The target was a domain-sized sequence from the stage 0 sporulation protein A homolog of Eubacteriales. Its site combined a helical face with the exposed edge of a neighbouring β-strand.

Target sequence: MKIAICDDDKNELFRILSVLADYQTQRNIEFSYKPFDNSTELASNLLQEHYDIYLLDVVMPGLNGIELAKEIRSSDKAADIIFLTSSPEFAVESYTVKASNYLVKPV

Starting nanobody: QVQLVESGGGLVQAGGSLRLSCAASGRTSSIYIMGWFRQAPGKERESVAAISSDDGSTHYADSVKGRFTISRDNSKNTVYLQMNSLKPEDTAVYYCAALVRNPGGFITGPAYWGQGTQVTVSS

A model of the two together, with the target as the first chain:
Amino acid sequence: MKIAICDDDKNELFRILSVLADYQTQRNIEFSYKPFDNSTELASNLLQEHYDIYLLDVVMPGLNGIELAKEIRSSDKAADIIFLTSSPEFAVESYTVKASNYLVKPV
Amino acid sequence: QVQLVESGGGLVQAGGSLRLSCAASGRTSSIYIMGWFRQAPGKERESVAAISSDDGSTHYADSVKGRFTISRDNSKNTVYLQMNSLKPEDTAVYYCAALVRNPGGFITGPAYWGQGTQVTVSS
């Protein structure tokens, strides 16, 4: 299972990765994940790699998380998209990209 | 394979300071992030501070911001946690942790953990 994580805030990216590392240790679950601190970098990477789960922040400069999710959905209808954000106001828009969940920080 | 050894824990009075060290050995070039977690009795382990090997950027838990400083000495593969203005609620076992990347840039396994070092802050 491959997970992409995208958040332009390096502090939040470190926090999310720390939570995942602790969860993986406690549950003894096999998965791999790749962090991105730039949304356009993840969008470009989709030409080369496929992910089963996307953990996305919504508010990012350039390509925001909703726009990034639309790009993901254009080529992958089955992947799980989960938004992790401090901004609850985008929950309705997450439905339009068929997000699996929308979680407001802190989680 | 990475091994982590913590040192520097101990007993200190409230308002005092301690400096923790975490020495990494083994395949240290694959380390992406090193940091500190802590666990008090009966509580879940929580993140304290982290530092990226790529650019040295740092992260701190809100409860320690302004009091704790994480730093790195790349020549020694050692990460430090300077803990100032210590409070009784900082009492915990402190663990060093490292996240490693494989050659493809993926993090594929659990973090590596040190054995832990006890920090006790008396009032």

Residues are numbered sequentially, not by an antibody scheme. All structures and effects were computed, with prediction rather than experiment deciding each outcome. Each design mutated the baseline, the best binder so far, which stayed in place unless a replacement is stated.

## Design 1: positions 32 and 111

In p.Tyr32Trp + p.Ala111Tyr, two binder side chains grew. Tyr32 in CDR1 had packed against target Leu17 and Pro35, while Ala111 in CDR3 had grazed target Ala21. Predicted affinity decreased. No reliable pose emerged, so crowding was only a possible explanation.

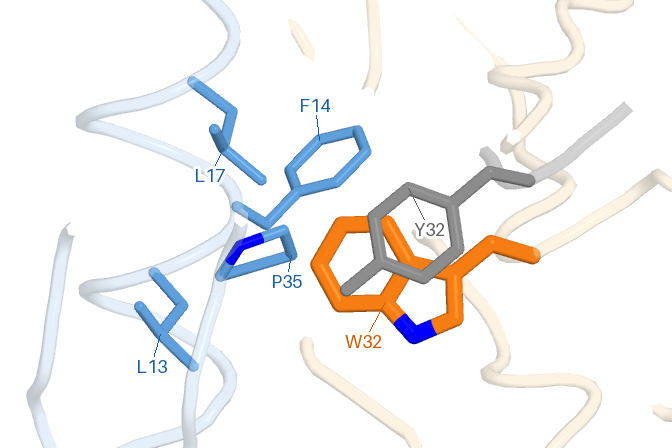
The p.Tyr32Trp site, with the old side chain gray, the new one orange, and target Phe14, Leu17 and Pro35 blue. The close-ups each come from a single predicted structure, whose polar contacts are dashed; a bond that most other predictions lack is treated as absent in the text.

## Design 2: positions 52 and 110

The pair p.Ser52Arg + p.Pro110Val replaced a CDR2 serine without steady contacts and a CDR3 proline that brushed target Gln24 and Thr25. The predicted effect was negative. The model could not place this binder confidently, leaving the cause unknown.

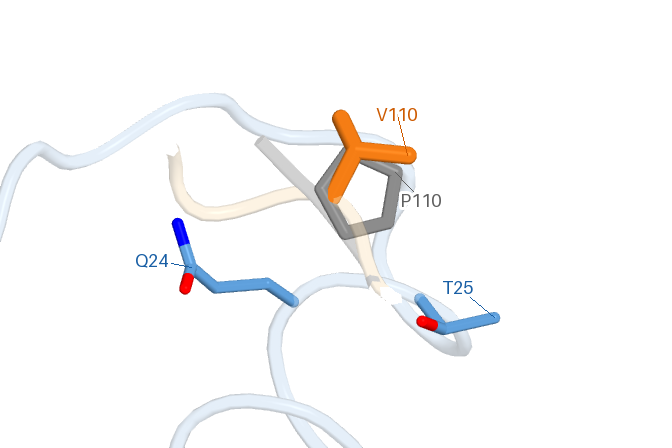
Binder p.Pro110Val beside target Gln24 and Thr25.

## Design 3: positions 58 and 110

Next came p.Thr58Ser + p.Pro110Leu. Thr58 in CDR2 had lain just within reach of target Asn11, and Pro110 of Gln24 and Thr25. The pair was expected to hurt, and without a dependable pose neither mutation could be blamed.

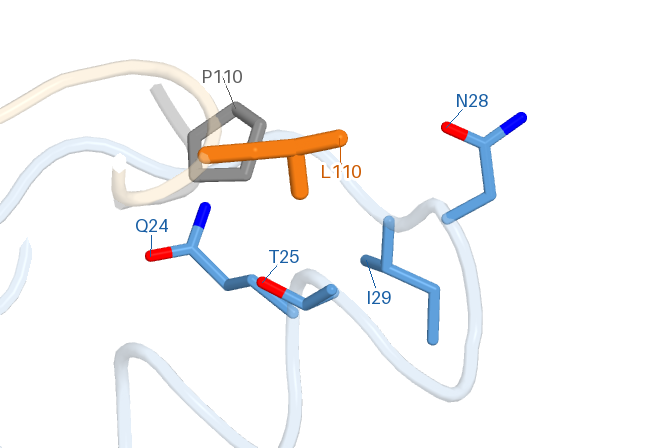
Binder p.Pro110Leu near target Gln24, Thr25 and Asn28.

## Design 4: positions 35 and 104

Two glycines gained side chains in p.Gly35Leu + p.Gly104Asn. Gly35 in CDR1 had lacked a steady partner, whereas Gly104 in CDR3 had made a backbone hydrogen bond to target Lys34. Predicted affinity increased, and this became the baseline.

Asn104 kept that bond, and Leu35 only skimmed target Ala21. The pose shifted, however: binder Ile33 reached target Leu17 and framework Phe37 reached Asp22 and Thr25, while binder Tyr32 left Pro35 and Leu99 left Leu17. The benefit may have come from this reseating.

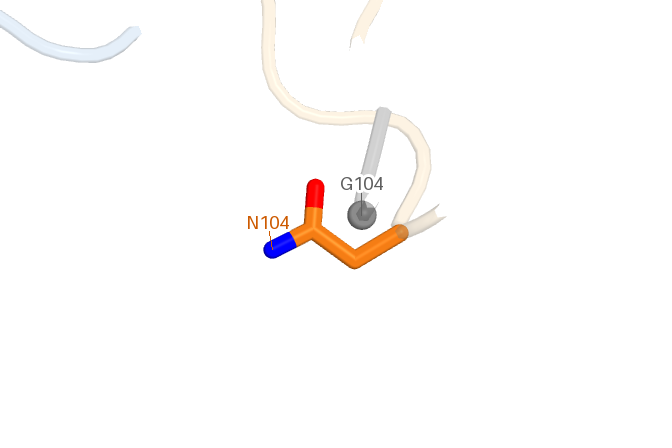
Binder p.Gly104Asn, with no target residue close enough to draw.

## Design 5: positions 33 and 107

The mutations p.Ile33Met + p.Ile107Val kept both positions hydrophobic. Ile33 had rested on target Phe14 and Leu17. Ile107 in CDR3 had packed on target Tyr33 and Pro35 and formed a backbone-to-backbone hydrogen bond with Tyr33. Predicted affinity was essentially unchanged.

Met33 added target Ser18, while Val107 kept the bond but lost packing on Tyr33. A small gain and loss may have cancelled.

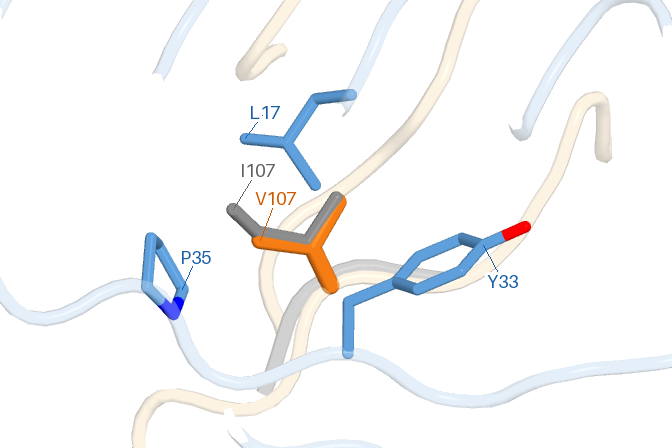
Binder p.Ile107Val among target Leu17, Tyr33 and Pro35.

## Design 6: positions 57 and 106

Before p.Ser57Glu + p.Phe106Trp, Ser57 in CDR2 had hydrogen-bonded to target Asn11 and touched Phe14. Phe106 in CDR3 had lain against target Lys2, Ser32, Lys34, Glu49 and Tyr51. The predicted effect was positive, and both mutations entered the baseline.

Glu57 retained only the Phe14 contact. Trp106 added packing on target Tyr33 and a hydrogen bond to Glu49. An indole offers a broader face than a phenyl ring, plus an NH donor, which plausibly suited this partly polar patch, although neither mutation was tested alone.

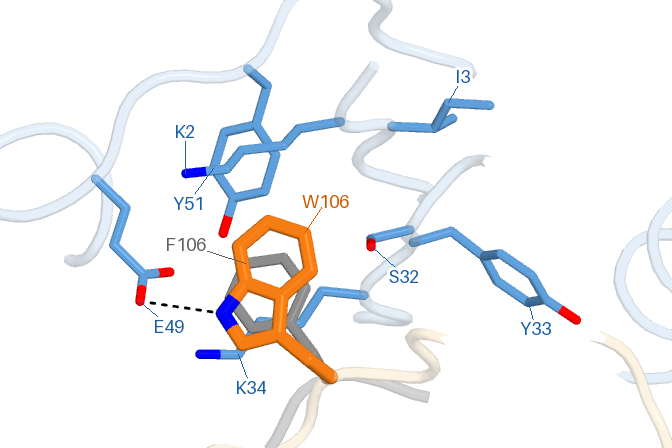
Binder p.Phe106Trp with target Lys2, Tyr33, Lys34, Glu49 and Tyr51.

## Design 7: positions 35 and 57

With p.Leu35Ala + p.Glu57Lys, one side chain shrank and another reversed charge. Leu35 had by now settled on target Ser18, and Glu57 on Phe14. Predicted affinity fell sharply.

Ala35 touched target Phe14 instead, Lys57 barely reached Lys10, and binder His59 lost its hydrogen bond to Asn11. Repulsion between the lysines may have contributed.

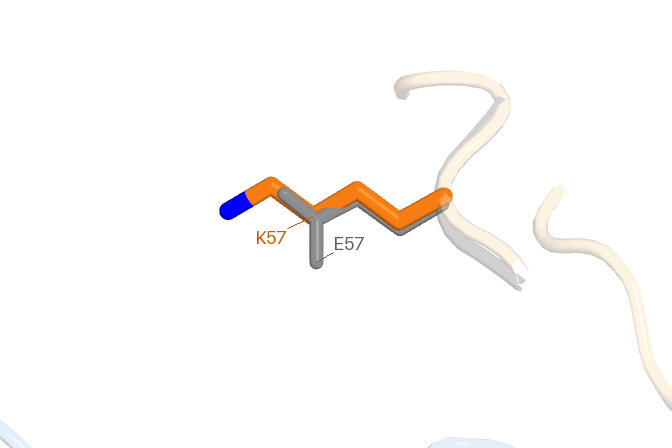
Binder p.Glu57Lys, with the old binder laid onto the new pose and no target residue near enough to draw.

## Design 8: positions 106 and 107

The combination p.Trp106Phe + p.Ile107Arg altered the tryptophan bonded to target Glu49 and the isoleucine lying on Tyr33. It was expected to hurt greatly, and no trustworthy pose was found. Removing a donor while putting charge into a hydrophobic contact could have undermined the hold on the strand.

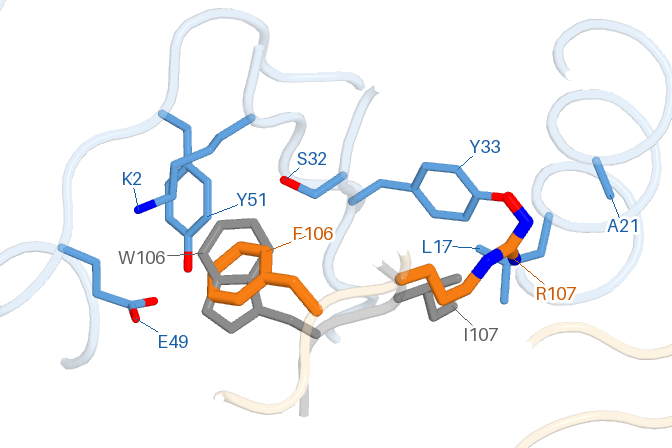
Binder p.Trp106Phe + p.Ile107Arg near target Leu17, Tyr33, Glu49 and Tyr51.

## Design 9: positions 109 and 111

In p.Gly109Tyr + p.Ala111Glu, the original CDR3 residues had only grazed target Gln24 and Ala21, respectively. The predicted effect was strongly negative. With the pose uncertain, a poor fit of the ring or the charge remained conjecture.

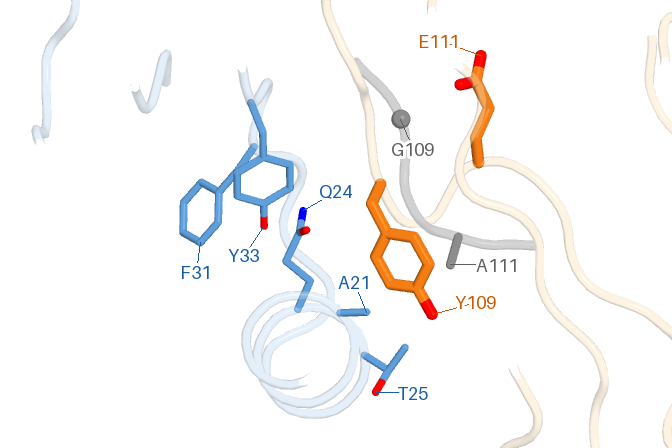
Binder p.Gly109Tyr + p.Ala111Glu near target Ala21, Gln24 and Phe31.

## Design 10: positions 35 and 106

Two starting residues returned in p.Leu35Gly + p.Trp106Phe, replacing the leucine on target Ser18 and the tryptophan beside Glu49. Predicted affinity dropped steeply, and no convincing pose remained. At least one of these larger side chains evidently mattered in this background.

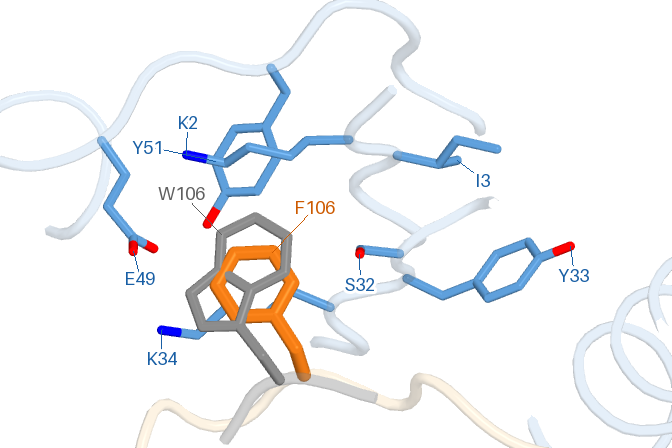
Binder p.Trp106Phe with target Lys2, Tyr33, Glu49 and Tyr51.

## Design 11: positions 35 and 99

The pair p.Leu35Asn + p.Leu99Ile changed leucines that had packed on target Ser18 and Ala21, the latter from CDR3. It was expected to hurt.

Asn35 found no steady partner, Ile99 scarcely reached Ala21, and framework Arg45 lost its salt bridge to target Asp22. Despite new contacts elsewhere, the fit against the helix had probably loosened.

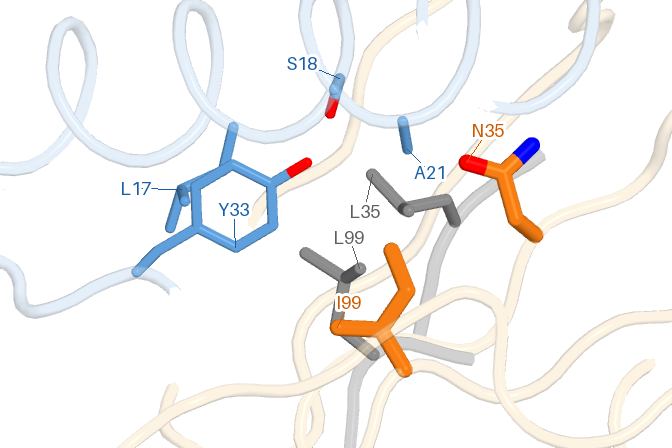
Binder p.Leu99Ile + p.Leu35Asn facing target Leu17, Ser18 and Ala21.

## Design 12: positions 52 and 107

In p.Ser52Ala + p.Ile107Thr, a hydroxyl was removed from the residue now touching target Phe14, and one was introduced at the residue on Tyr33. The predicted effect was large and negative.

Both contacts and the backbone bond survived, so they did not explain the decline. Threonine may have been too polar for this spot.

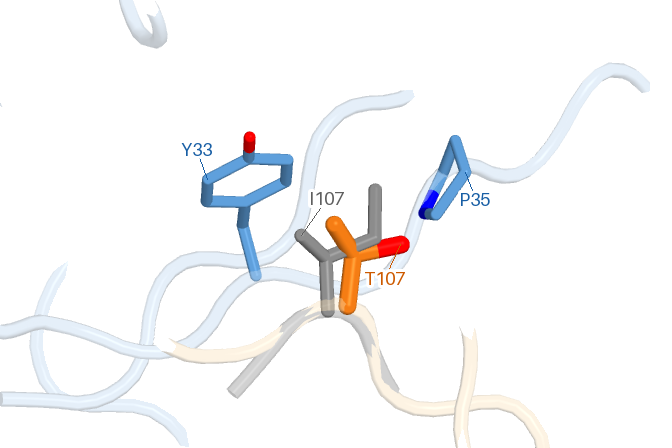
Binder p.Ile107Thr beside target Tyr33 and Pro35.

## Design 13: positions 32 and 109

The mutations p.Tyr32Lys + p.Gly109Leu replaced the ring on target Leu17 and Pro35 and the glycine near Gln24. Predicted affinity decreased greatly, and the binder could not be placed reliably. Lysine was plausibly a poor match for those nonpolar partners, though Leu109 could also have been responsible.

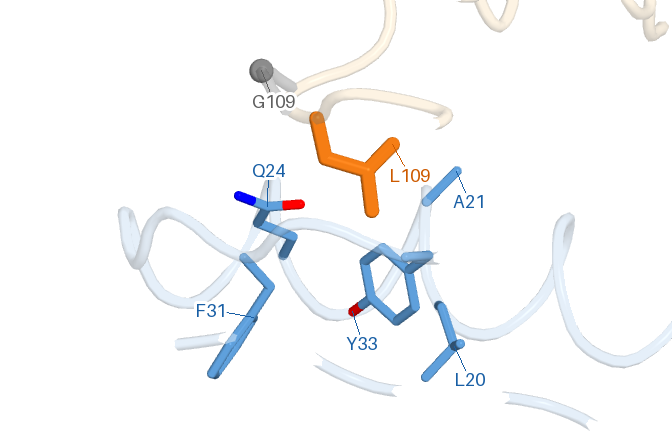
Binder p.Gly109Leu near target Leu20, Gln24 and Phe31.

## Design 14: positions 107 and 111

Before p.Ile107Met + p.Ala111Leu, Ile107 had lain on target Tyr33 and Ala111 had just reached Ala21. The pair was expected to hurt substantially.

Met107 added target Pro35 and Leu111 packed on Ala21, but binder Leu99 lost Ala21, Phe37 lost Ser18, and His59 lost its bond to Asn11. The new bulk may have displaced better contacts.

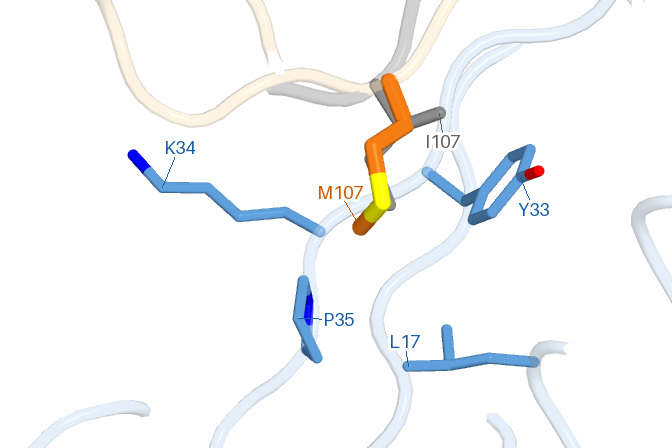
Binder p.Ile107Met with target Leu17, Tyr33 and Pro35.

## Design 15: positions 109 and 110

Adjacent residues changed in p.Gly109Gln + p.Pro110Leu. Gly109 had brushed target Gln24, and Pro110 had packed against it. Predicted affinity rose markedly, making this the new baseline.

Local contacts stayed much the same. Farther away, binder Glu57 reached target Lys10, His59 bonded to the Asn11 backbone, and framework Trp113 packed on Asp22. Replacing glycine and proline may have let the loop settle differently. Leu110 had also appeared in the unfavorable Design 3, so its value seemed to depend on context.

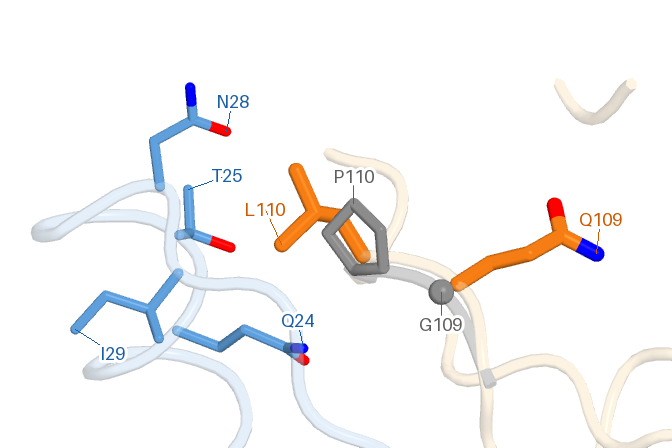
Binder p.Gly109Gln + p.Pro110Leu near target Gln24, Thr25 and Asn28.

## Design 16: positions 104 and 107

The pair p.Asn104Trp + p.Ile107Leu changed the residues making backbone bonds to target Lys34 and Tyr33. The predicted effect was strongly negative.

Both bonds persisted, as did packing on Tyr33 and Pro35, although binder His59 lost a hydrogen bond to target Asn11. The contacts gave little explanation for so large a decline.

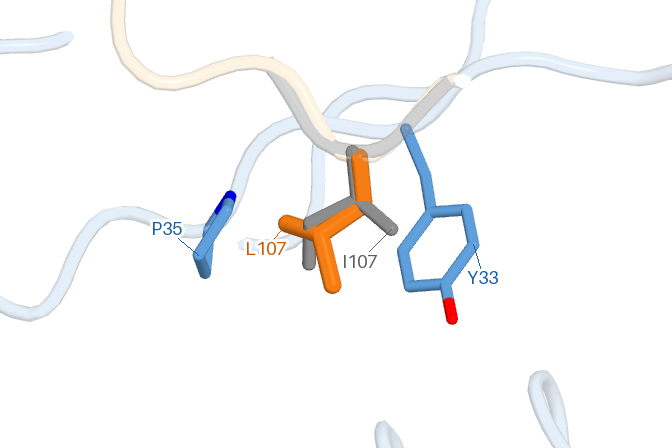
Binder p.Ile107Leu against target Tyr33 and Pro35.

## Design 17: positions 106 and 107

In p.Trp106Phe + p.Ile107Met, the outgoing tryptophan had spanned the patch around target Glu49, and the isoleucine had covered Tyr33 and Pro35. Predicted affinity decreased.

Met107 preserved its contacts, but Phe106 lost the Glu49 hydrogen bond and packing on target Ser32 and Tyr33. The missing indole was the likelier cause.

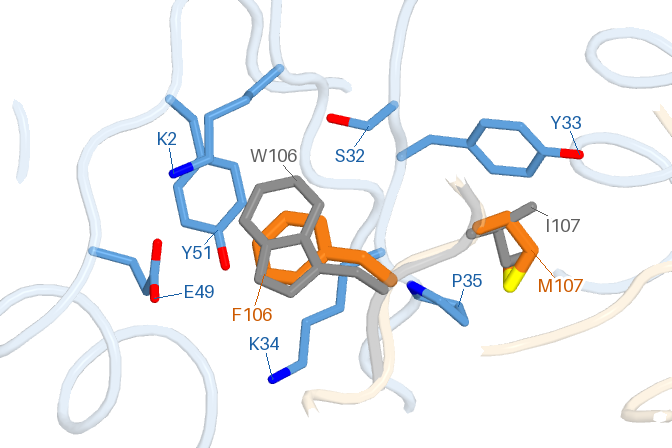
Binder p.Trp106Phe + p.Ile107Met with target Ser32, Tyr33, Pro35 and Glu49.

## Design 18: positions 35 and 110

The mutations p.Leu35Asp + p.Leu110Ile replaced leucines resting on target Ser18 and Gln24. The predicted effect was neutral.

Asp35 hydrogen-bonded to Ser18, and Ile110 extended to target Thr25 and Asn28, while binder Ile107 lost Pro35. A polar bond may have substituted for packing at position 35.

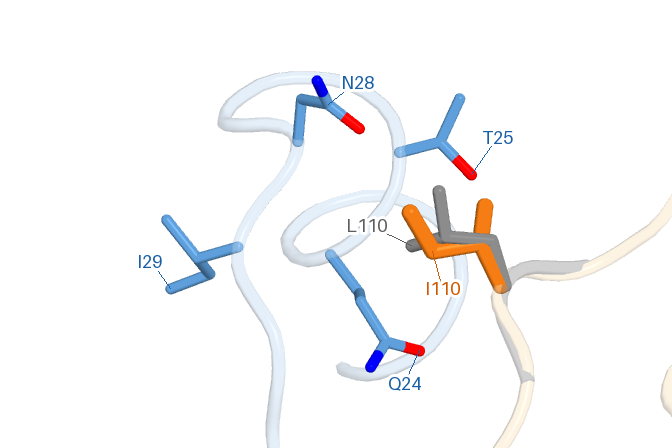
Binder p.Leu110Ile beside target Gln24, Thr25 and Asn28.

## What the predictions favor

Design 15 was the best overall, with a confidently modelled interface and a predicted affinity far above the starting nanobody's. It carried p.Gly35Leu + p.Ser57Glu + p.Gly104Asn + p.Phe106Trp + p.Gly109Gln + p.Pro110Leu.

Final sequence: QVQLVESGGGLVQAGGSLRLSCAASGRTSSIYIMLWFRQAPGKERESVAAISSDDGETHYADSVKGRFTISRDNSKNTVYLQMNSLKPEDTAVYYCAALVRNPNGWITQLAYWGQGTQVTVSS

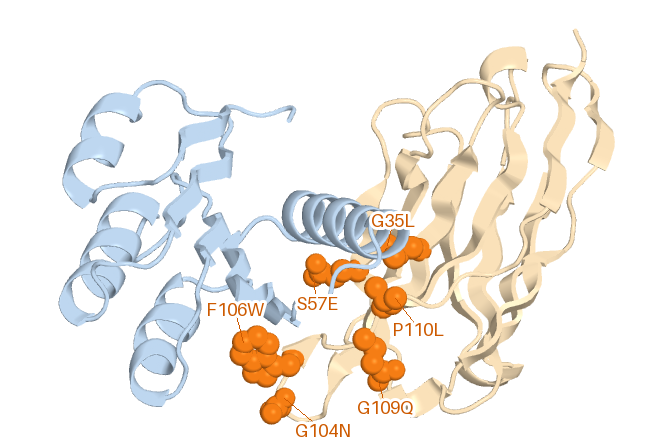
The final complex, with the target pale blue, the binder pale orange and the mutated side chains as orange spheres.

At the target's strand, the predictions favored backbone bonds from binder positions 104 and 107, with tryptophan at 106 covering a broad patch and bonding to target Glu49. Position 107 suited isoleucine or perhaps valine, and binder Tyr32 covered target Leu17 and Pro35.

Along the helix, they favored acidic binder residues, Asp55 and Glu57, near target Lys10, with His59 bonded to Asn11 and hydrophobic Ile33 on Phe14. Binder position 35 appeared to need a side chain that engaged target Ser18, as leucine or aspartate did. Binder Leu99 met target Ala21, Gln109 and Leu110 lay by Gln24, and framework Phe37, Arg45 and Trp113 surrounded Asp22.

Because mutations came in pairs, the cautions remained inferences. The predictions argued against lysine at binder position 32 or 57, phenylalanine at 106, polar or longer residues at 107, large hydrophobic residues at 104 or 109, and anything bigger than alanine at 111.